Side-chain replacements in a minibinder against an SseB N-terminal domain protein

The target is the SseB protein N-terminal domain-containing protein from Lachnospiraceae bacterium.

Target sequence: MENPALHLTAIYFVQELRKNPGQTMTEELKELYEEMLAHFGRGRYIVAAGQDQGIPALKGNDGQIYQPLFTDFLEFQKFNRENLFRAMVVEADKIPKLIPKESSGVVVNPLGVNVQFKLARRE

Starting binder, a 63-residue minibinder: NPPPSPFEWYFKLGKYWVPLPAGFMSPEEREQAIRRIKELLEDPEVTESQREVLREMLRILES

Here is the predicted structure of the unmutated complex.
Amino acid sequence: MENPALHLTAIYFVQELRKNPGQTMTEELKELYEEMLAHFGRGRYIVAAGQDQGIPALKGNDGQIYQPLFTDFLEFQKFNRENLFRAMVVEADKIPKLIPKESSGVVVNPLGVNVQFKLARRE
Amino acid sequence: NPPPSPFEWYFKLGKYWVPLPAGFMSPEEREQAIRRIKELLEDPEVTESQREVLREMLRILES
């Protein structure tokens, strides 16, 4: 479940974004985001499955709903300290079938590099 | 297409949205999250199992 290309681009993207919080995206940042999205699409992730098999919701400060994804078990355990969820491994191309219709996307490693991707549910 | 950005995250705990403790929080965001969790711990409608989760989140934030 390692995805070093996603990890490295995410670190760089987050560092650049944090230099000027609230900045508009430059063309360079947009290209970096598209590179991250390509690496995301080739990955496998742990999802948290709760009671009644729902994936937990995170709300961002934009008011929108995202589902957490984890690149490895250590990231999952940061989130699951109270042992509320089971780990389930899914391919990235299956994620749109798993998120609810109200979701705006996913966040990879919300307690690590914390990179979100906009995705819509697809049947 | 809208640009992505890092967010402060809130975890759904029953009917409540609670701050998710994160290493990327600024000192100000961390202090606000601590205050929010302490306010929830004083809410009589919070269940005992929810209090256990809130106390663990507080330990993380204050550690």

Every structure here, and every effect of a sequence change, is computed rather than measured.

Suppose we change W to Y at position 9, in a loop of the binder. What happens to binding? It is predicted to weaken. W9 lies against the target's L58, K59, G60, Y66, V107 and N114, and hydrogen-bonds to N114. With tyrosine, no reliable bound arrangement emerges. Perhaps the smaller ring cannot cover that surface while placing its polar group where tryptophan does. The starting design remains the current lead.

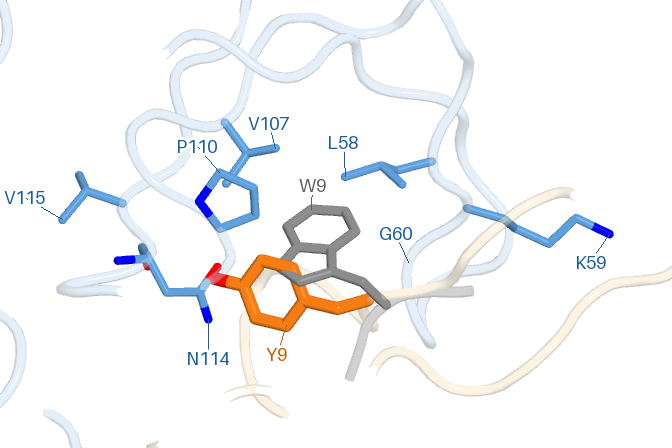
W to Y at position 9, laid onto the earlier pose near the target's L58, K59, V107 and N114, with the old side chain gray, the new one orange and target residues blue. These views use one predicted model apiece and draw its polar contacts as dashes; some don't hold up in repeat predictions, and the text doesn't count them.

Does L to E at position 20, in another binder loop, tend to improve or spoil binding? The prediction is that it spoils it. L20 rests on the target's L58, F79 and L111, all hydrophobic, and the mutant cannot be placed on the target with confidence. A likely reason is that a carboxylate gives up water there and finds no polar partner in return.

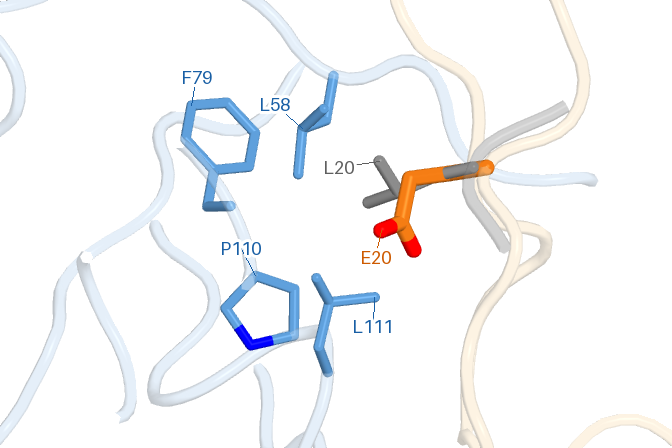
L to E at position 20, laid onto the earlier pose beside the target's L58, F79 and L111.

Can you tell me whether Y to E at position 10, in the binder's first strand, compromises binding? It doesn't; it is predicted to strengthen it. Both residues make a backbone hydrogen bond with the target's K59, but the pose shifts. The binder's E8 stops packing on N61 and gains a hydrogen bond to N114, W9 reaches Q116, and F11 reaches L84. The binder's E56 also no longer sits close to the like charge of the target's E82. An acid may suit the neighborhood of the positive K59, though no salt bridge is seen. This mutant becomes the current lead.

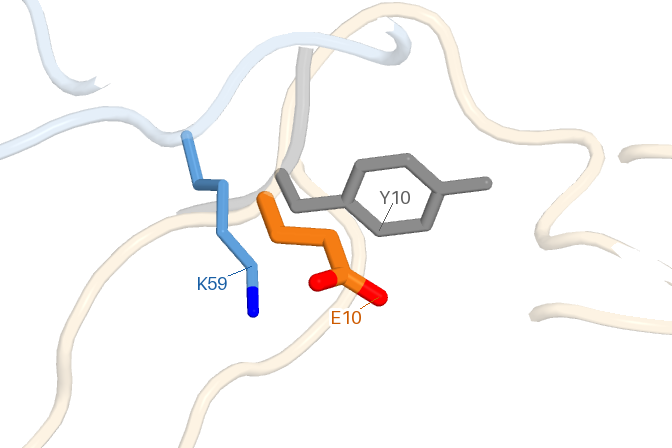
Y to E at position 10, with the target's K59.

Would E to N at position 8, E to D at position 10 and F to M at position 11 together hurt how the binder sticks? No, they should help, and by a large predicted margin. In the loop, N8 gives up the hydrogen bonds E8 made with the target's N61 and N114 and only grazes the surface. In the strand, D10 keeps the backbone bond to K59, while the flexible, nonpolar M11 retains phenylalanine's contacts with L58, F79 and F85 but not L84.

Meanwhile, the binder's F7 gains packing on the target's G60 and a backbone hydrogen bond to N114, and F24 settles against N114. Better seating of these loops may explain the gain, but no single replacement can take the credit. All three are carried forward in the current lead.

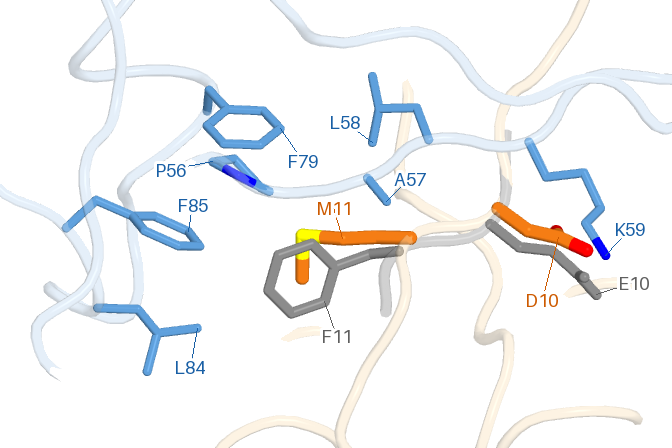
F to M at position 11 and E to D at position 10, near the target's L58, K59, F79 and F85.

Take P to S at position 6, W to Y at position 9 and W to I at position 17. Which word fits, stronger or weaker? Much weaker, by prediction, with no dependable pose. The loop residue P6 has only a glancing contact to lose. W9, however, covers a broad patch, and W17, in the second strand, lies on the target's A57, L58, K59 and I65. Shrinking both tryptophans is the natural suspect, although this mutant cannot apportion the blame.

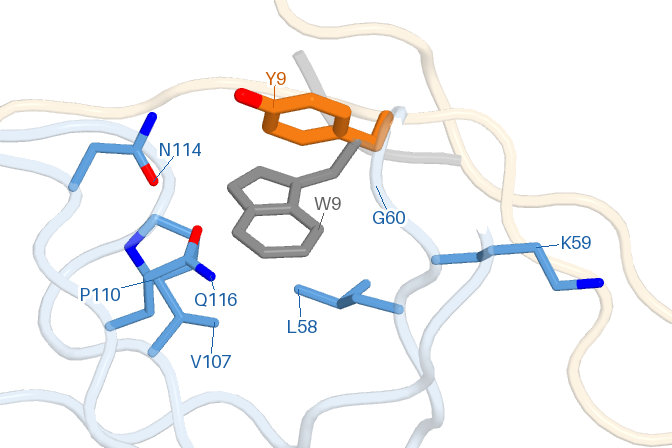
W to Y at position 9, laid onto the earlier pose among the target's L58, K59, V107, N114 and Q116.

Were the binder to carry K to M at position 12, in its first strand, how would it fare? Likely far worse than the current lead, with no convincing complex predicted. K12 makes a backbone hydrogen bond with the target's A57. Methionine could make that bond too, so the contacts do not explain the loss.

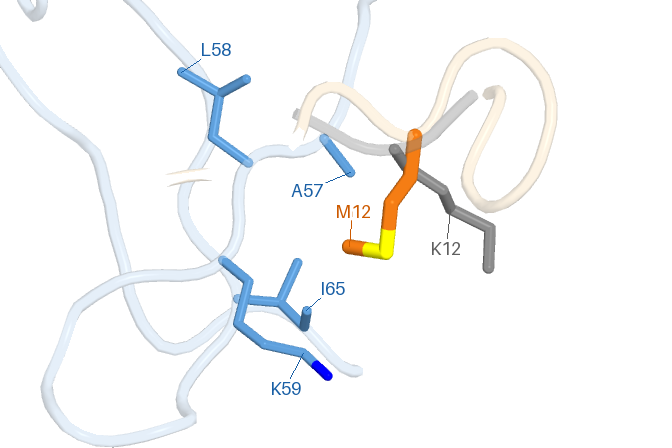
K to M at position 12, beside the target's A57, L58, K59 and I65.

Suppose we introduce D to M at position 10. What becomes of binding? It probably weakens. The strand's backbone bond to the target's K59 survives, which points to the side chain. Glutamate does better than tyrosine here, and aspartate better than methionine. Both comparisons fit a preference for negative charge near K59, though that remains an inference.

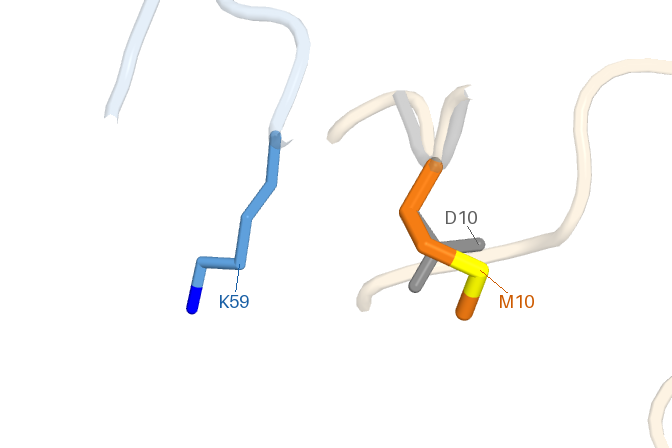
D to M at position 10, with the target's K59.

Does W to I at position 17, on its own, improve binding or spoil it? It is predicted to spoil it badly. Tryptophan spreads from the second strand across the target's A57, L58, K59 and I65, whereas the isoleucine mutant finds no trustworthy pose. Isoleucine is hydrophobic and well suited to strands, so what it lacks is probably the indole's reach and flat face.

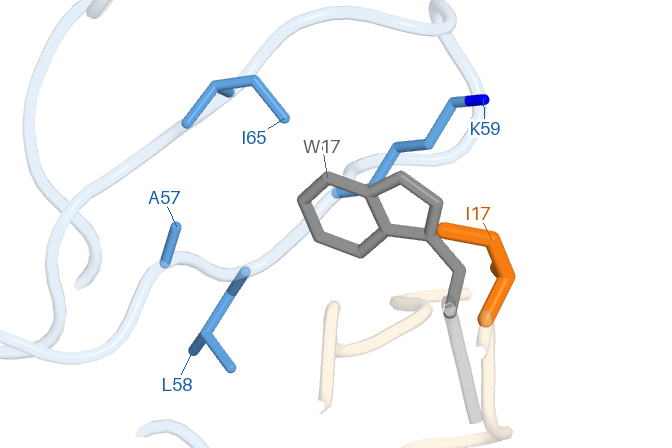
W to I at position 17, facing the target's A57, L58, K59 and I65.

What about P to H at position 4, F to L at position 7 and W to M at position 9, all in the opening loop: is binding compromised? Yes, severely, in the prediction. H4 loses proline's contact with the target's Y33. L7 leaves G60 and N61, picks up Y66, and moves its backbone bond from N114 to Q116. M9 still meets G60, Y66, V107 and Q116, but loses L58, K59 and the hydrogen bond to N114.

The binder's N8 gains a backbone bond with N61, yet farther away L20 slips off F79, F24 off L111 and V53 off L84. The loop's aromatic rings may help seat the whole binder, though these replacements are not separated.

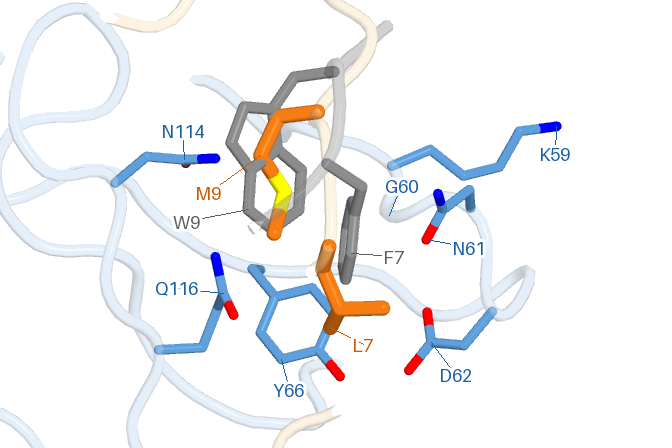
W to M at position 9 and F to L at position 7, near the target's G60, Y66, N114 and Q116.

Would P to E at position 21, in the loop after the second strand, hurt the binder's hold? Yes, it is predicted to hurt a great deal. Either residue merely brushes the target's L111, so direct contact explains little. Elsewhere the binder's W9 gains P110, but F24 loses L111 and V53 loses E82. Proline restricts the backbone, and it may hold this loop in the shape that presents L20 and F24.

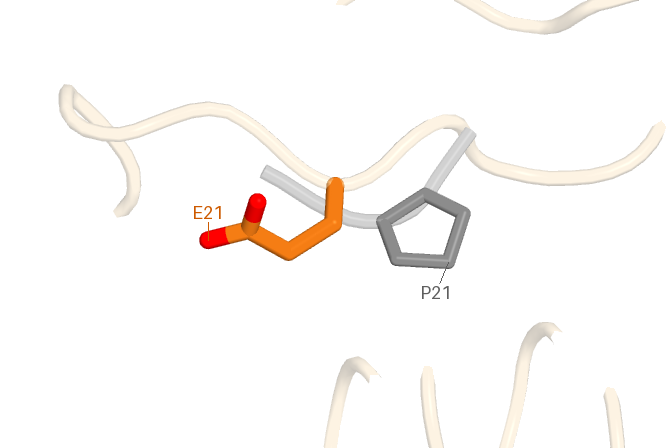
P to E at position 21, with no target residue close enough to be drawn.

Is binding stronger or weaker with P to S at position 4, W to Y at position 17 and I to D at position 60? The prediction is far weaker, and no credible pose appears. In the current lead, P4 touches the target's Y33, W17 covers A57 to K59 and I65, and I60, in the second helix, packs against R81. An aspartate might seem a good partner for that arginine, but with the tryptophan also replaced we cannot judge it.

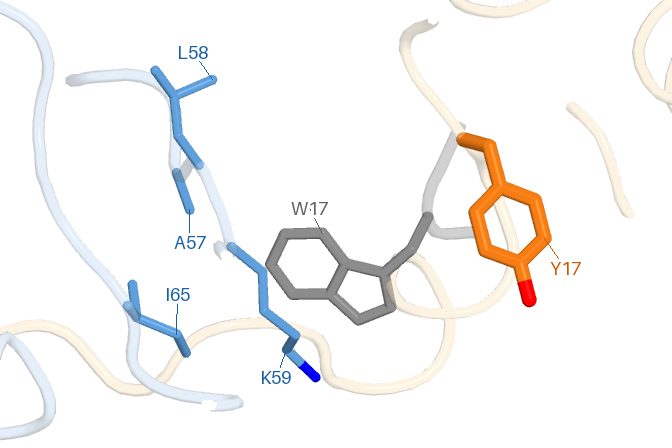
W to Y at position 17, laid onto the earlier pose by the target's A57, L58, K59 and I65.

How would the binder fare with just W to L at position 17? Likely much worse than the current lead. Again the packing on the target's A57 to K59 and I65 gives way to an uncertain pose. Leucine branches farther from the backbone than isoleucine and fares poorly too, which suggests that the trouble is size more than branching.

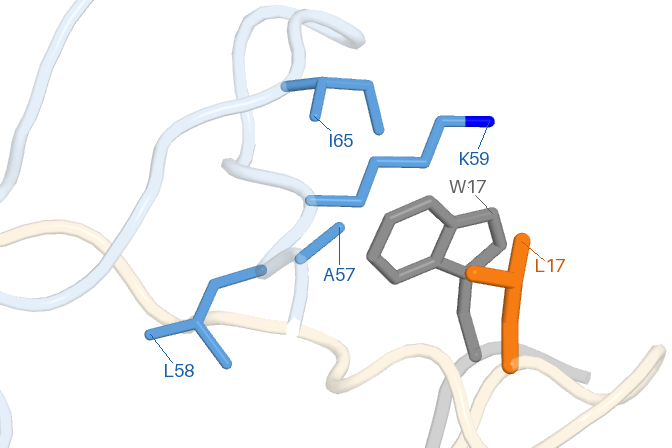
W to L at position 17, next to the target's A57, L58, K59 and I65.

And suppose it is W to F at position 17. What happens then? Predicted binding falls sharply. Phenylalanine offers the same patch a flat aromatic face, yet the mutant has no well-defined place on the target. Aromatic character alone seems insufficient, and spanning A57 to K59 and I65 may take tryptophan's full double ring.

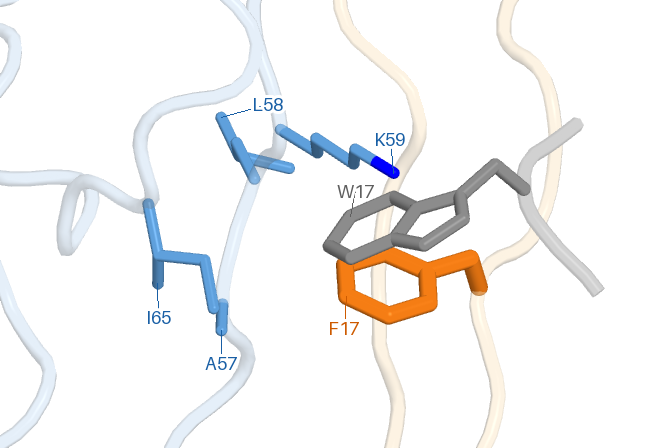
W to F at position 17, alongside the target's A57, L58, K59 and I65.

Do P to G at position 3, F to V at position 24 and I to V at position 37 improve or spoil binding? Together they are expected to spoil it considerably. In the loops, G3 loses proline's contact with the target's M25, and V24 loses phenylalanine's packing on L111 and N114. Position 37, in the first helix, has no lasting target contact either way.

The binder's W9 gains P110, and its M57 and I60 meet E82 as V53 leaves it, but F7 loses both G60 and its backbone bond to N114. Smaller side chains may leave the loops poorly supported, though the share of each replacement is unknown.

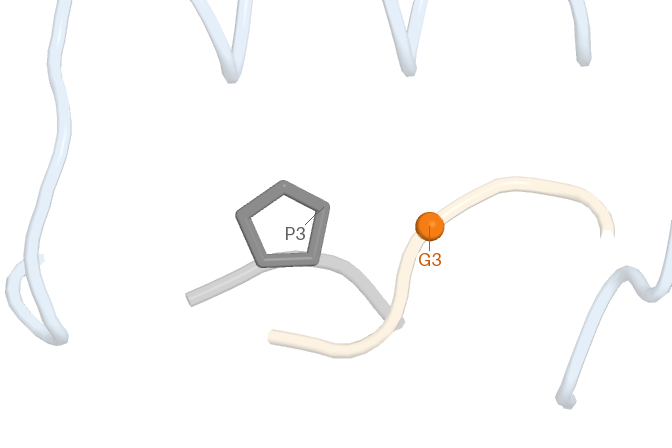
P to G at position 3, with the old binder laid onto the new pose and no target residue close enough to be drawn.

Can you say whether P to F at position 4, L to M at position 20 and I to K at position 60 compromise binding? Yes, the modelled binding is weaker. F4 trades the target's Y33 for F13 and L17. M20 keeps F79 and L111 but loses L58. K60 only skims K78 and R81, where isoleucine packed on R81, and like charges may discourage a closer approach. The new hydrophobic contacts apparently do not repay the losses, but we cannot single out a cause.

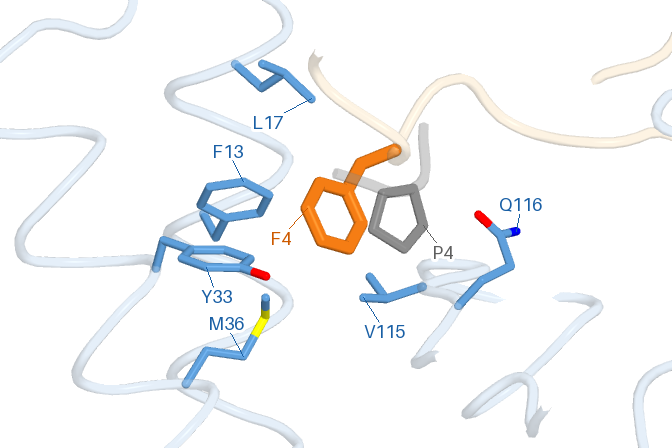
P to F at position 4, near the target's F13, L17 and Y33.

Would W to Y at position 9, W to L at position 17 and R to E at position 35 hurt? Yes, the predicted loss is large, and the binder's placement becomes uncertain. Both tryptophans flank the target's L58 and K59, and each of these two replacements is unfavorable alone. R35, in the first helix, has no consistent target contact, and we learn nothing separate about reversing its charge.

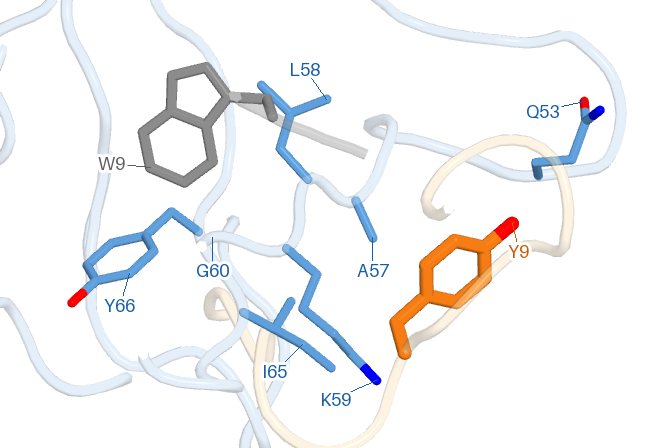
W to Y at position 9, laid onto the earlier pose near the target's L58, K59, G60 and Y66.

Which word would you pick for F to L at position 24, stronger or weaker? Weaker, the prediction says. Phenylalanine reaches from its loop to the target's L111 and N114, while leucine keeps no stable contact. The binder's F7 also loses G60 and its backbone bond to N114, just as in the mutant carrying valine here. The ring at 24 thus seems to help steady the opening loop as well.

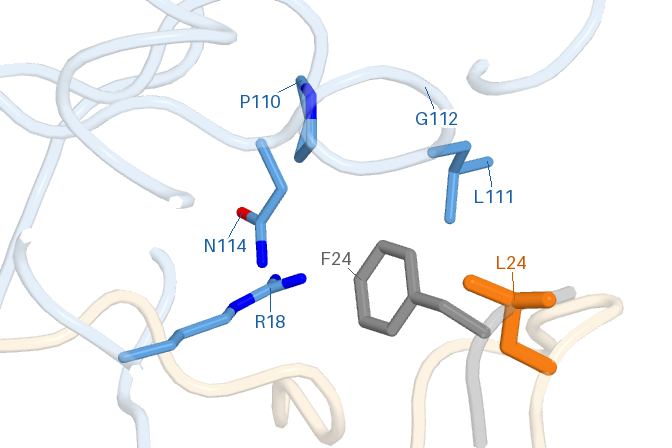
F to L at position 24, near the target's L111, G112 and N114.

The best design overall therefore carries E to N at position 8, Y to D at position 10 and F to M at position 11. Its modelled interface is confident, and it is predicted to bind far better than the starting design.

Final sequence: NPPPSPFNWDMKLGKYWVPLPAGFMSPEEREQAIRRIKELLEDPEVTESQREVLREMLRILES

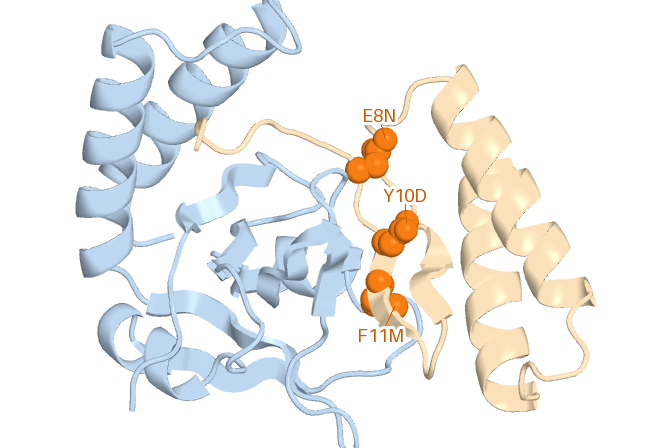
The whole final complex, with the target pale blue, the binder pale orange and the side chains that differ from the start as orange spheres.

So what does this target want? The predictions favor a binder strand paired with the target's A57 to K59 through the backbone at positions 10 and 12, with an acidic side chain at 10 and lysine kept at 12. They favor tryptophan on either side, W9 reaching Y66, V107 and N114, and W17 covering A57 to K59 and I65. The hydrophobic patch of L58, F79, F85 and L111 suits nonpolar partners, here M11 and L20. The ring of F24 and the proline at 21 appear to support the loops. F7 contributes packing and a backbone bond to N114, while P3, P4, V53, E56 and I60 add outlying contacts, none of them tested alone.

The predictions argue against shrinking either tryptophan or F24, putting an acid at 20, and giving up the acid at 10. They also caution against treating K12 or P21 as free to change just because their side chains show so little contact with the target.